Student: What is the target, and where does the binder sit?

Tutor: It is a bacterial response regulator receiver protein. A 65-residue minibinder lays three strands across a site made of helices and a loop.

Student: Here is the target: MDIVLNLSLKILLAEDNVINQKVASQMLKQLGLKADLATNGLEVLDALRHQQYDVVLMDVQMPEMDGIEATRQIRQEWNQENSPWIIAVTANTIGGVREECLNVGMNDFISKPLNKDVLMEALSKCPASTPVSLTVNEQQSVE

And the starting binder: QNYYGYEYYYLDDDEEDPEKDELVLIVNVDGEWEQIYFSYYKERKEIGTDNPEEIARELFKRLAQ

Backbone model:
Amino acid sequence: MDIVLNLSLKILLAEDNVINQKVASQMLKQLGLKADLATNGLEVLDALRHQQYDVVLMDVQMPEMDGIEATRQIRQEWNQENSPWIIAVTANTIGGVREECLNVGMNDFISKPLNKDVLMEALSKCPASTPVSLTVNEQQSVE
Amino acid sequence: QNYYGYEYYYLDDDEEDPEKDELVLIVNVDGEWEQIYFSYYKERKEIGTDNPEEIARELFKRLAQ
Repeated sequence: MDIVLNLSLKILLAEDNVINQKVASQMLKQLGLKADLATNGLEVLDALRHQQYDVVLMDVQMPEMDGIEATRQIRQEWNQENSPWIIAVTANTIGGVREECLNVGMNDFISKPLNKDVLMEALSKCPASTPVSLTVNEQQSVE
Repeated sequence: QNYYGYEYYYLDDDEEDPEKDELVLIVNVDGEWEQIYFSYYKERKEIGTDNPEEIARELFKRLAQ
């Protein structure tokens, strides 16, 4: 059974470029989804303090606080039961950026510019929800 | 350069100024994806159709020449 998309996913899009925000939002809308917006890592942290999200689409390079630092703080501040699935989105694919993203606690990595097939595949890997009974300290290295 | 396909996204200006609406093409060039921006208003006038899909198809055709 291939559940391609969970249309109830609560998605936070972290992107500082207004045009990229609109493109990603339209792309998600065409997939039957919608996302709240954050324009830097500080706004991501603020959003997570106000509601839970299933997925964060995290631009790695953002002003004020980048995606690497934001992820590090998310994994320190939120326990496993409230911690979101984080998909790194970056234009920079060179020099071990993928490894750095995964080491800081991101769950997946995709490159810019986004396209619909890549986004759909990445979202399909996300659990629909994190079980509330998961133990603290469980590593997210199931690949 | 070879052009292998595209996606397009019509971005309206959310009621402020329809002349600022944009059409974004995400095109595959030699296996790499690129994002290219167009003024919808300008391209609509030059190409002669209001349909974003038809505009995007014509823009892609011109890029691939």

How are swaps in the binder judged?

Tutor: Structures and outcomes alike come from computation, not measurement. Each design is compared with the template, the best binder so far.

Student: Take Y9L+I26K. Y9, on strand 1, rests against target V23, Q26, M27 and Q30; I26, on strand 2, grazes target V23, M27, P113 and L114.

Tutor: Predicted affinity is far lower, with no reliable placement. Losing a broad ring or putting charge beside nonpolar residues could each be responsible.

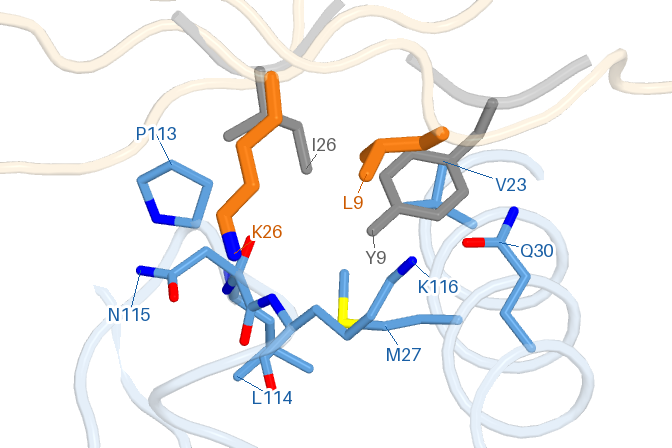
Y9L+I26K overlaid on the template's pose near target V23, M27 and P113, with old side chains gray, new ones orange and target residues blue. These views use one predicted model apiece and draw its polar contacts as dashes; the text goes by what most predictions agree on, which may be fewer bonds.

Student: What about W33L+Q35F, on strand 3? Both old residues touch target P113, and Q35 hydrogen-bonds to target N20.

Tutor: It underperforms in silico, and its position is uncertain. Phenylalanine cannot make that hydrogen bond, and leucine offers proline less surface, so either may matter.

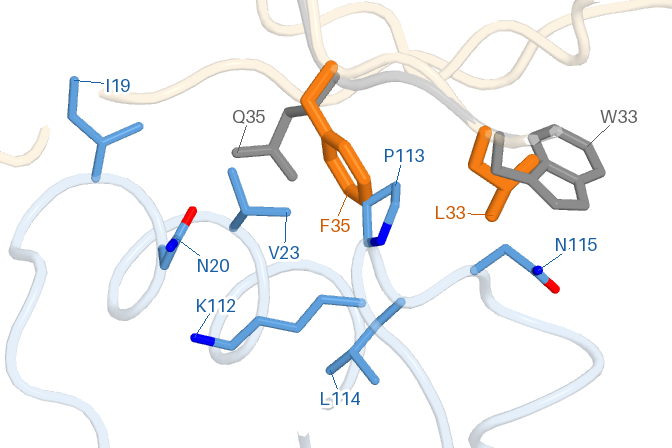
W33L+Q35F overlaid on the template's pose near target N20 and P113.

Student: And E7Q+N28Q? E7, on strand 1, meets target N115 and hydrogen-bonds to the backbone of target K116; N28, on strand 2, has no steady contact.

Tutor: This scores far below the template, without a dependable pose. Glutamine may accept that bond less well than charged glutamate, though N28Q could contribute.

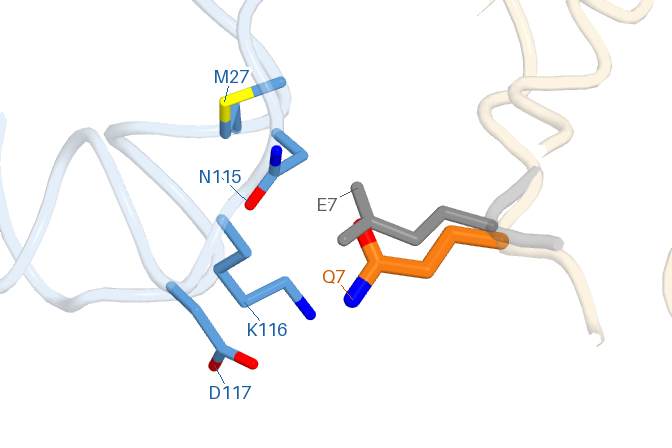
E7Q overlaid on the template's pose near target N115 and K116.

Student: L11V shortens a strand 1 residue lying against target K22 and V23. What happens?

Tutor: It is predicted to bind better and becomes the template. V11 keeps only target K22, binder D12 gains a backbone hydrogen bond to that lysine, and binder E22 loosens from target I19. Valine favors strands and may help the neighboring backbone settle.

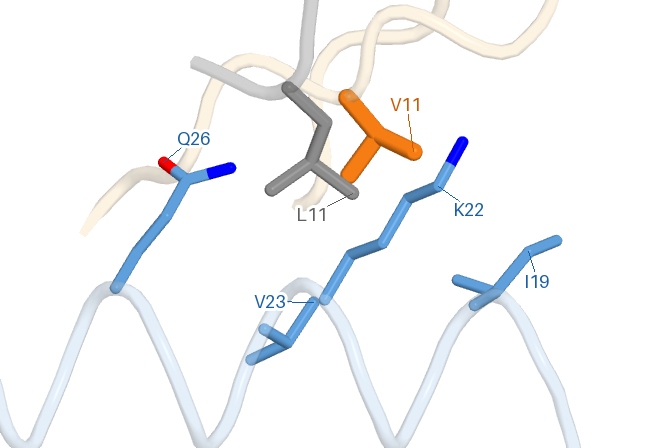
L11V beside target K22 and V23.

Student: How about E7Y+E22Q? E7 now touches target N115 and K116, keeping its hydrogen bond; E22, on strand 2, skims target I19.

Tutor: The pair is predicted to be very harmful, and no trustworthy complex emerges. Losing the glutamate's bond is a plausible cause, again not isolated.

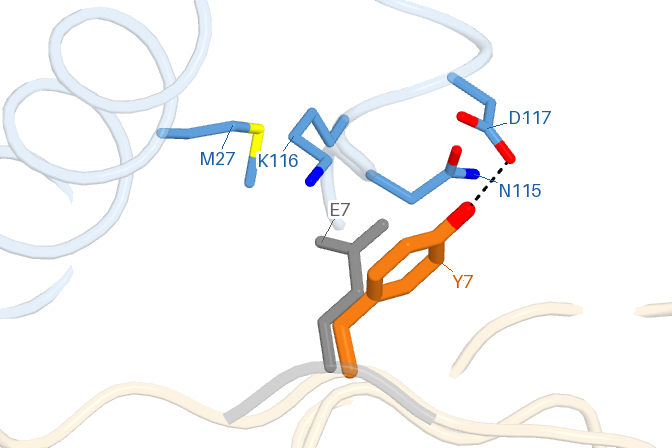
E7Y beside target N115 and K116.

Student: And V11Q+E34F? V11 contacts target K22, while E34, on strand 3, brushes target P113.

Tutor: It greatly underperforms in silico. The binder sits differently, with Q11 grazing target K116 and F34 against target V4, L5, N6, S129, T130 and P131. An exposed aromatic ring may favor this other patch.

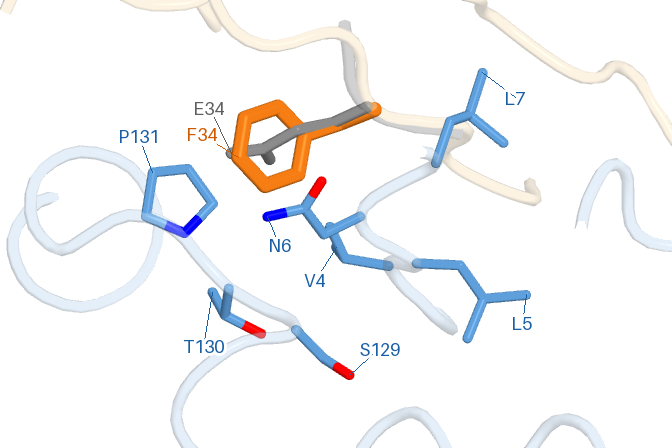
E34F, with the binders superimposed, near target V4, L5 and P131.

Student: What does I26M do alone? I26 now rests on target P113.

Tutor: Predicted affinity is much lower, and the placement is unresolved. This spot probably suits compact, branched isoleucine more than a long, flexible chain.

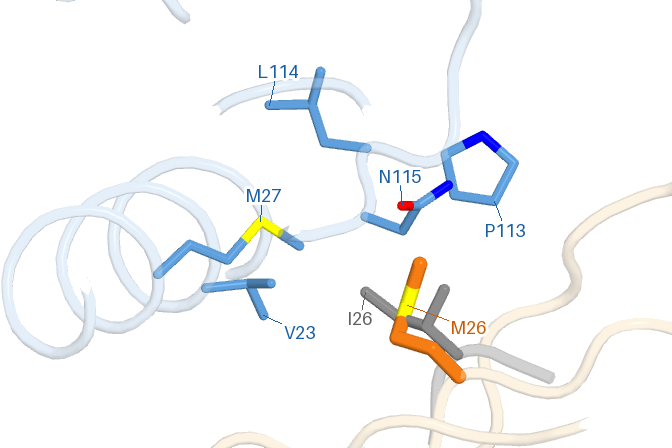
I26M beside target M27 and P113.

Student: D13L+E32K changes a loop residue and a strand 3 residue, neither in steady contact with the target. How does it fare?

Tutor: It outperforms the template in silico, and both swaps carry forward. L13 reaches target I19, while K32 finds no lasting partner. The new hydrophobic contact is the likelier cause, although the altered charge could help.

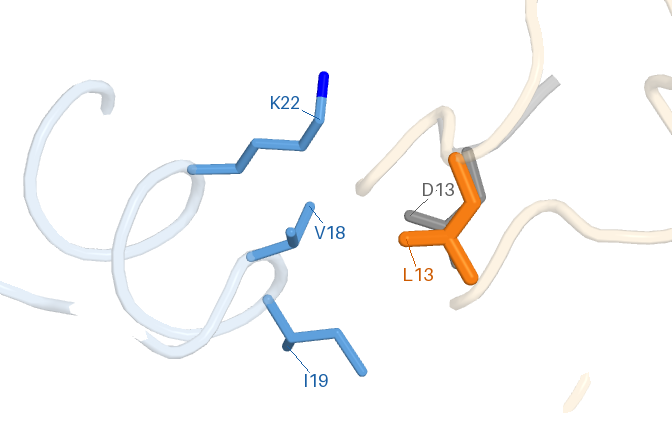
D13L beside target V18, I19 and K22.

Student: And Y10Q+V24L? On strand 1, Y10's backbone hydrogen-bonds to target Q26; on strand 2, V24 touches target V23.

Tutor: The design is predicted to bind far worse, with no convincing pose. Leucine may crowd the target helix, or losing tyrosine may destabilize the strand.

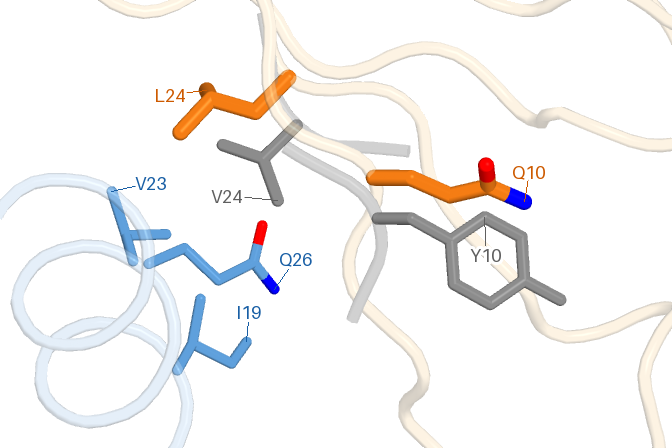
Y10Q+V24L beside target V23 and Q26.

Student: What about W33Y+Q35Y? W33 now covers target P113 and N115; Q35 still meets target N20 and P113.

Tutor: It scores far below the template and cannot be placed reliably. Tyrosine may be too small to replace tryptophan, or too bulky to reproduce glutamine's hydrogen bond.

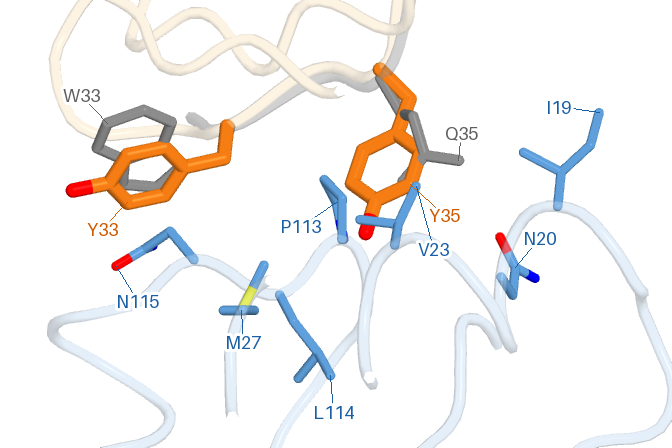
W33Y+Q35Y beside target N20, P113 and N115.

Student: Consider Y10F+I26L, where Y10's backbone bonds to target Q26 and I26 touches target P113.

Tutor: Predicted affinity is lower. F10 keeps the bond and L26 contacts target P113 and N115, but binder W33 loses that proline. Leucine's different shape may displace the tryptophan.

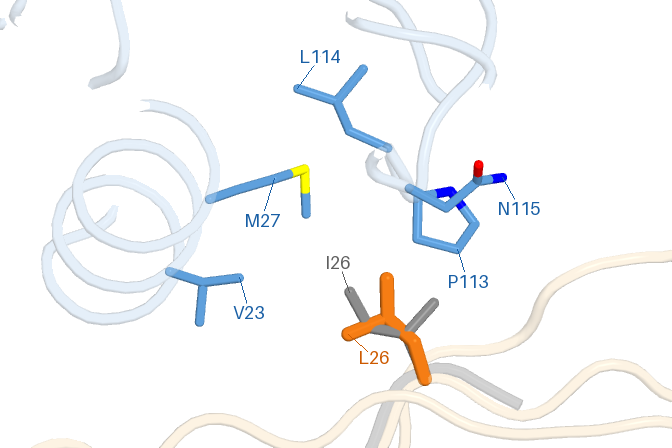
I26L beside target P113 and N115.

Student: And Y9W+W33Y? Y9 lies across target V23, Q26 and M27, and W33 across target P113 and N115.

Tutor: Together they are predicted to be very harmful. Both new rings keep those partners, and W9 adds target Q30 and K116, but binder E7 no longer nestles against that lysine. The larger ring may intrude on E7, or Y33 may fit less well.

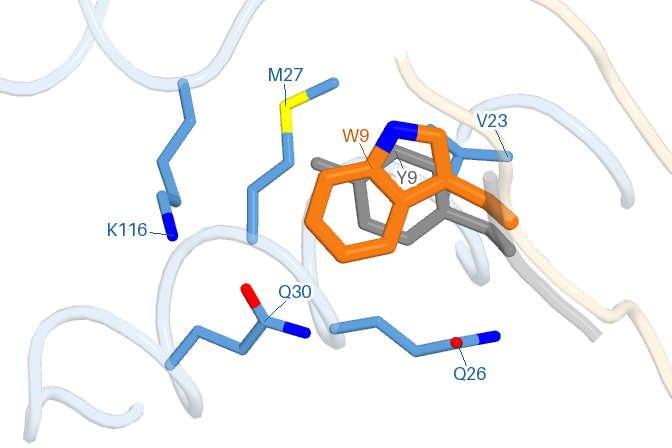
Y9W beside target M27, Q30 and K116.

Student: L13Y puts a ring where the loop leucine meets target I19. What follows?

Tutor: It underperforms in silico. Y13 still touches target I19, so the contacts leave this unexplained; leucine may simply match its shape better.

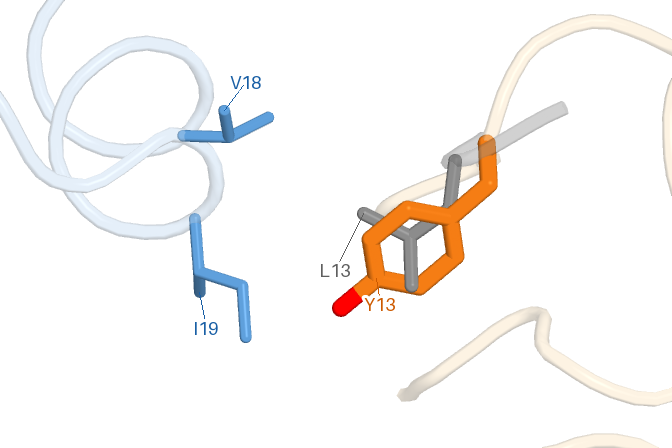
L13Y beside target V18 and I19.

Student: How about I26F+Q35S? Both old residues contact target P113, and Q35 bonds to target N20.

Tutor: This is predicted to bind much worse, with no settled arrangement. Phenylalanine may overfill its space, and serine may be too short for the bond.

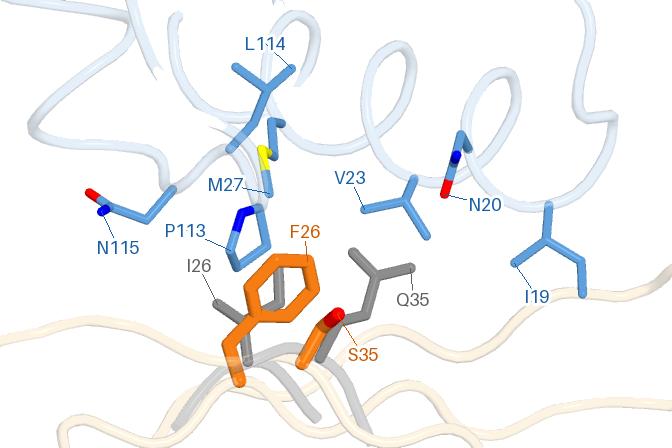
I26F+Q35S beside target N20 and P113.

Student: And D12Y+W33T? D12, in the loop, bonds through its backbone to target K22; W33 covers target P113 and N115.

Tutor: Predicted affinity is far lower, and the pose is uncertain. Removing tryptophan's broad face is a likely cause, though D12Y may share the blame.

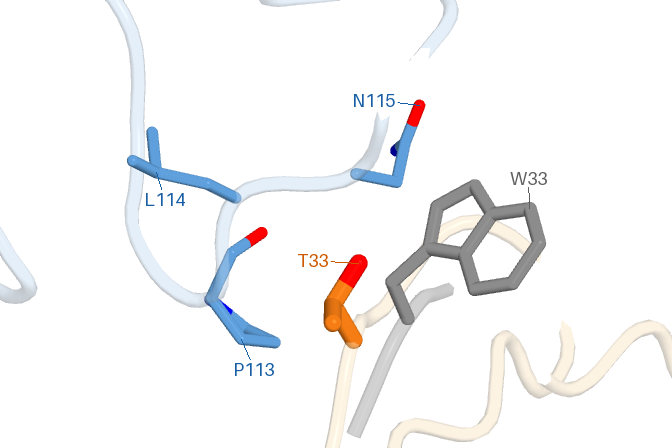
W33T overlaid on the template's pose near target P113 and N115.

Student: What about D12E alone, at that backbone bond to target K22?

Tutor: It is predicted to be harmless, scoring about level with the template, which stays. The bond persists, presumably because it does not use the binder's side chain.

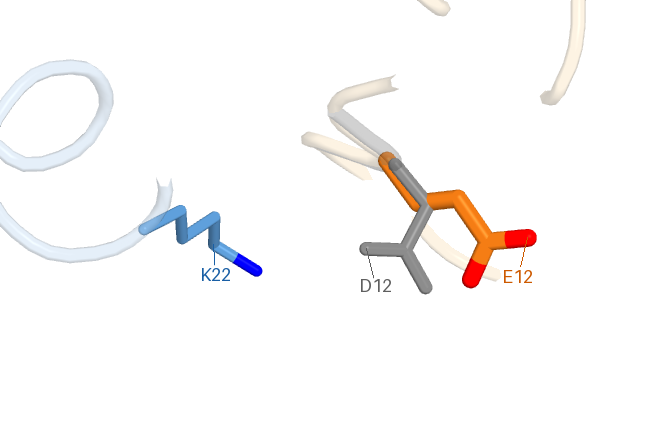
D12E beside target K22.

Student: And D12S+Y37H? D12 has that same bond, and Y37, on strand 3, leans on target I19.

Tutor: This design scores above the template and replaces it. S12 and H37 keep the same partners, so the contacts do not explain the gain, and neither swap can be credited alone.

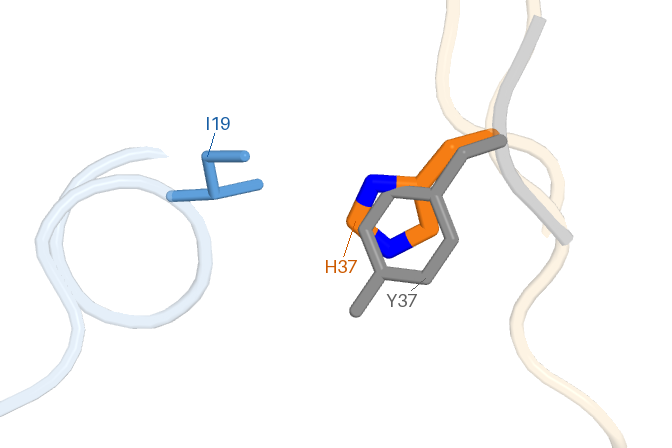
Y37H, with the binders superimposed, near target I19.

Student: What of V24M+E34D? V24 sits against target V23, and E34 grazes target P113.

Tutor: It underperforms by a wide margin in silico, although both contacts persist. Crowding by methionine would fit the earlier design containing V24L, but neither enlargement appears alone.

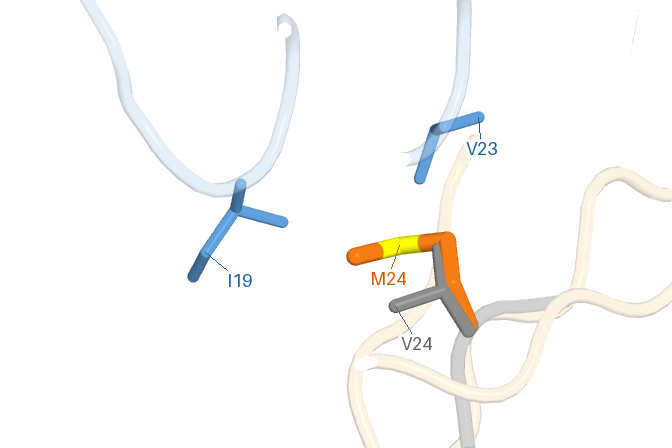
V24M beside target I19 and V23.

Student: Which design is best overall?

Tutor: The one carrying L11V+D12S+D13L+E32K+Y37H, which has a confidently modelled interface and is predicted to bind far better than the start: QNYYGYEYYYVSLDEEDPEKDELVLIVNVDGKWEQIHFSYYKERKEIGTDNPEEIARELFKRLAQ

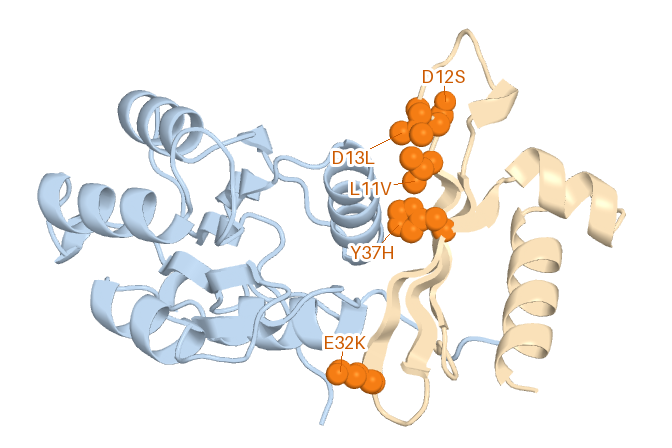
The whole final complex, with the target pale blue, the binder pale orange and side chains that differ from the start as orange spheres.

Student: So what does this target want from a binder?

Tutor: The predictions favor closely fitted nonpolar contacts: binder Y9 over target V23 and M27, small V24 against target V23, and branched I26 and broad W33 on target P113. Around these, they favor hydrogen bonds from binder E7 to the backbone of target K116, from binder Q35 to target N20, and from the binder's backbone at positions 10 and 12 to target Q26 and K22.

Toward target K22 and I19, they prefer valine at binder position 11 and leucine at 13, plus S12 paired with H37. They disfavor replacing I26, even with similar residues, and putting tyrosine at 13. On the less certain evidence of paired swaps, they also argue against enlarging V24 or replacing E7, Y9, W33 or Q35.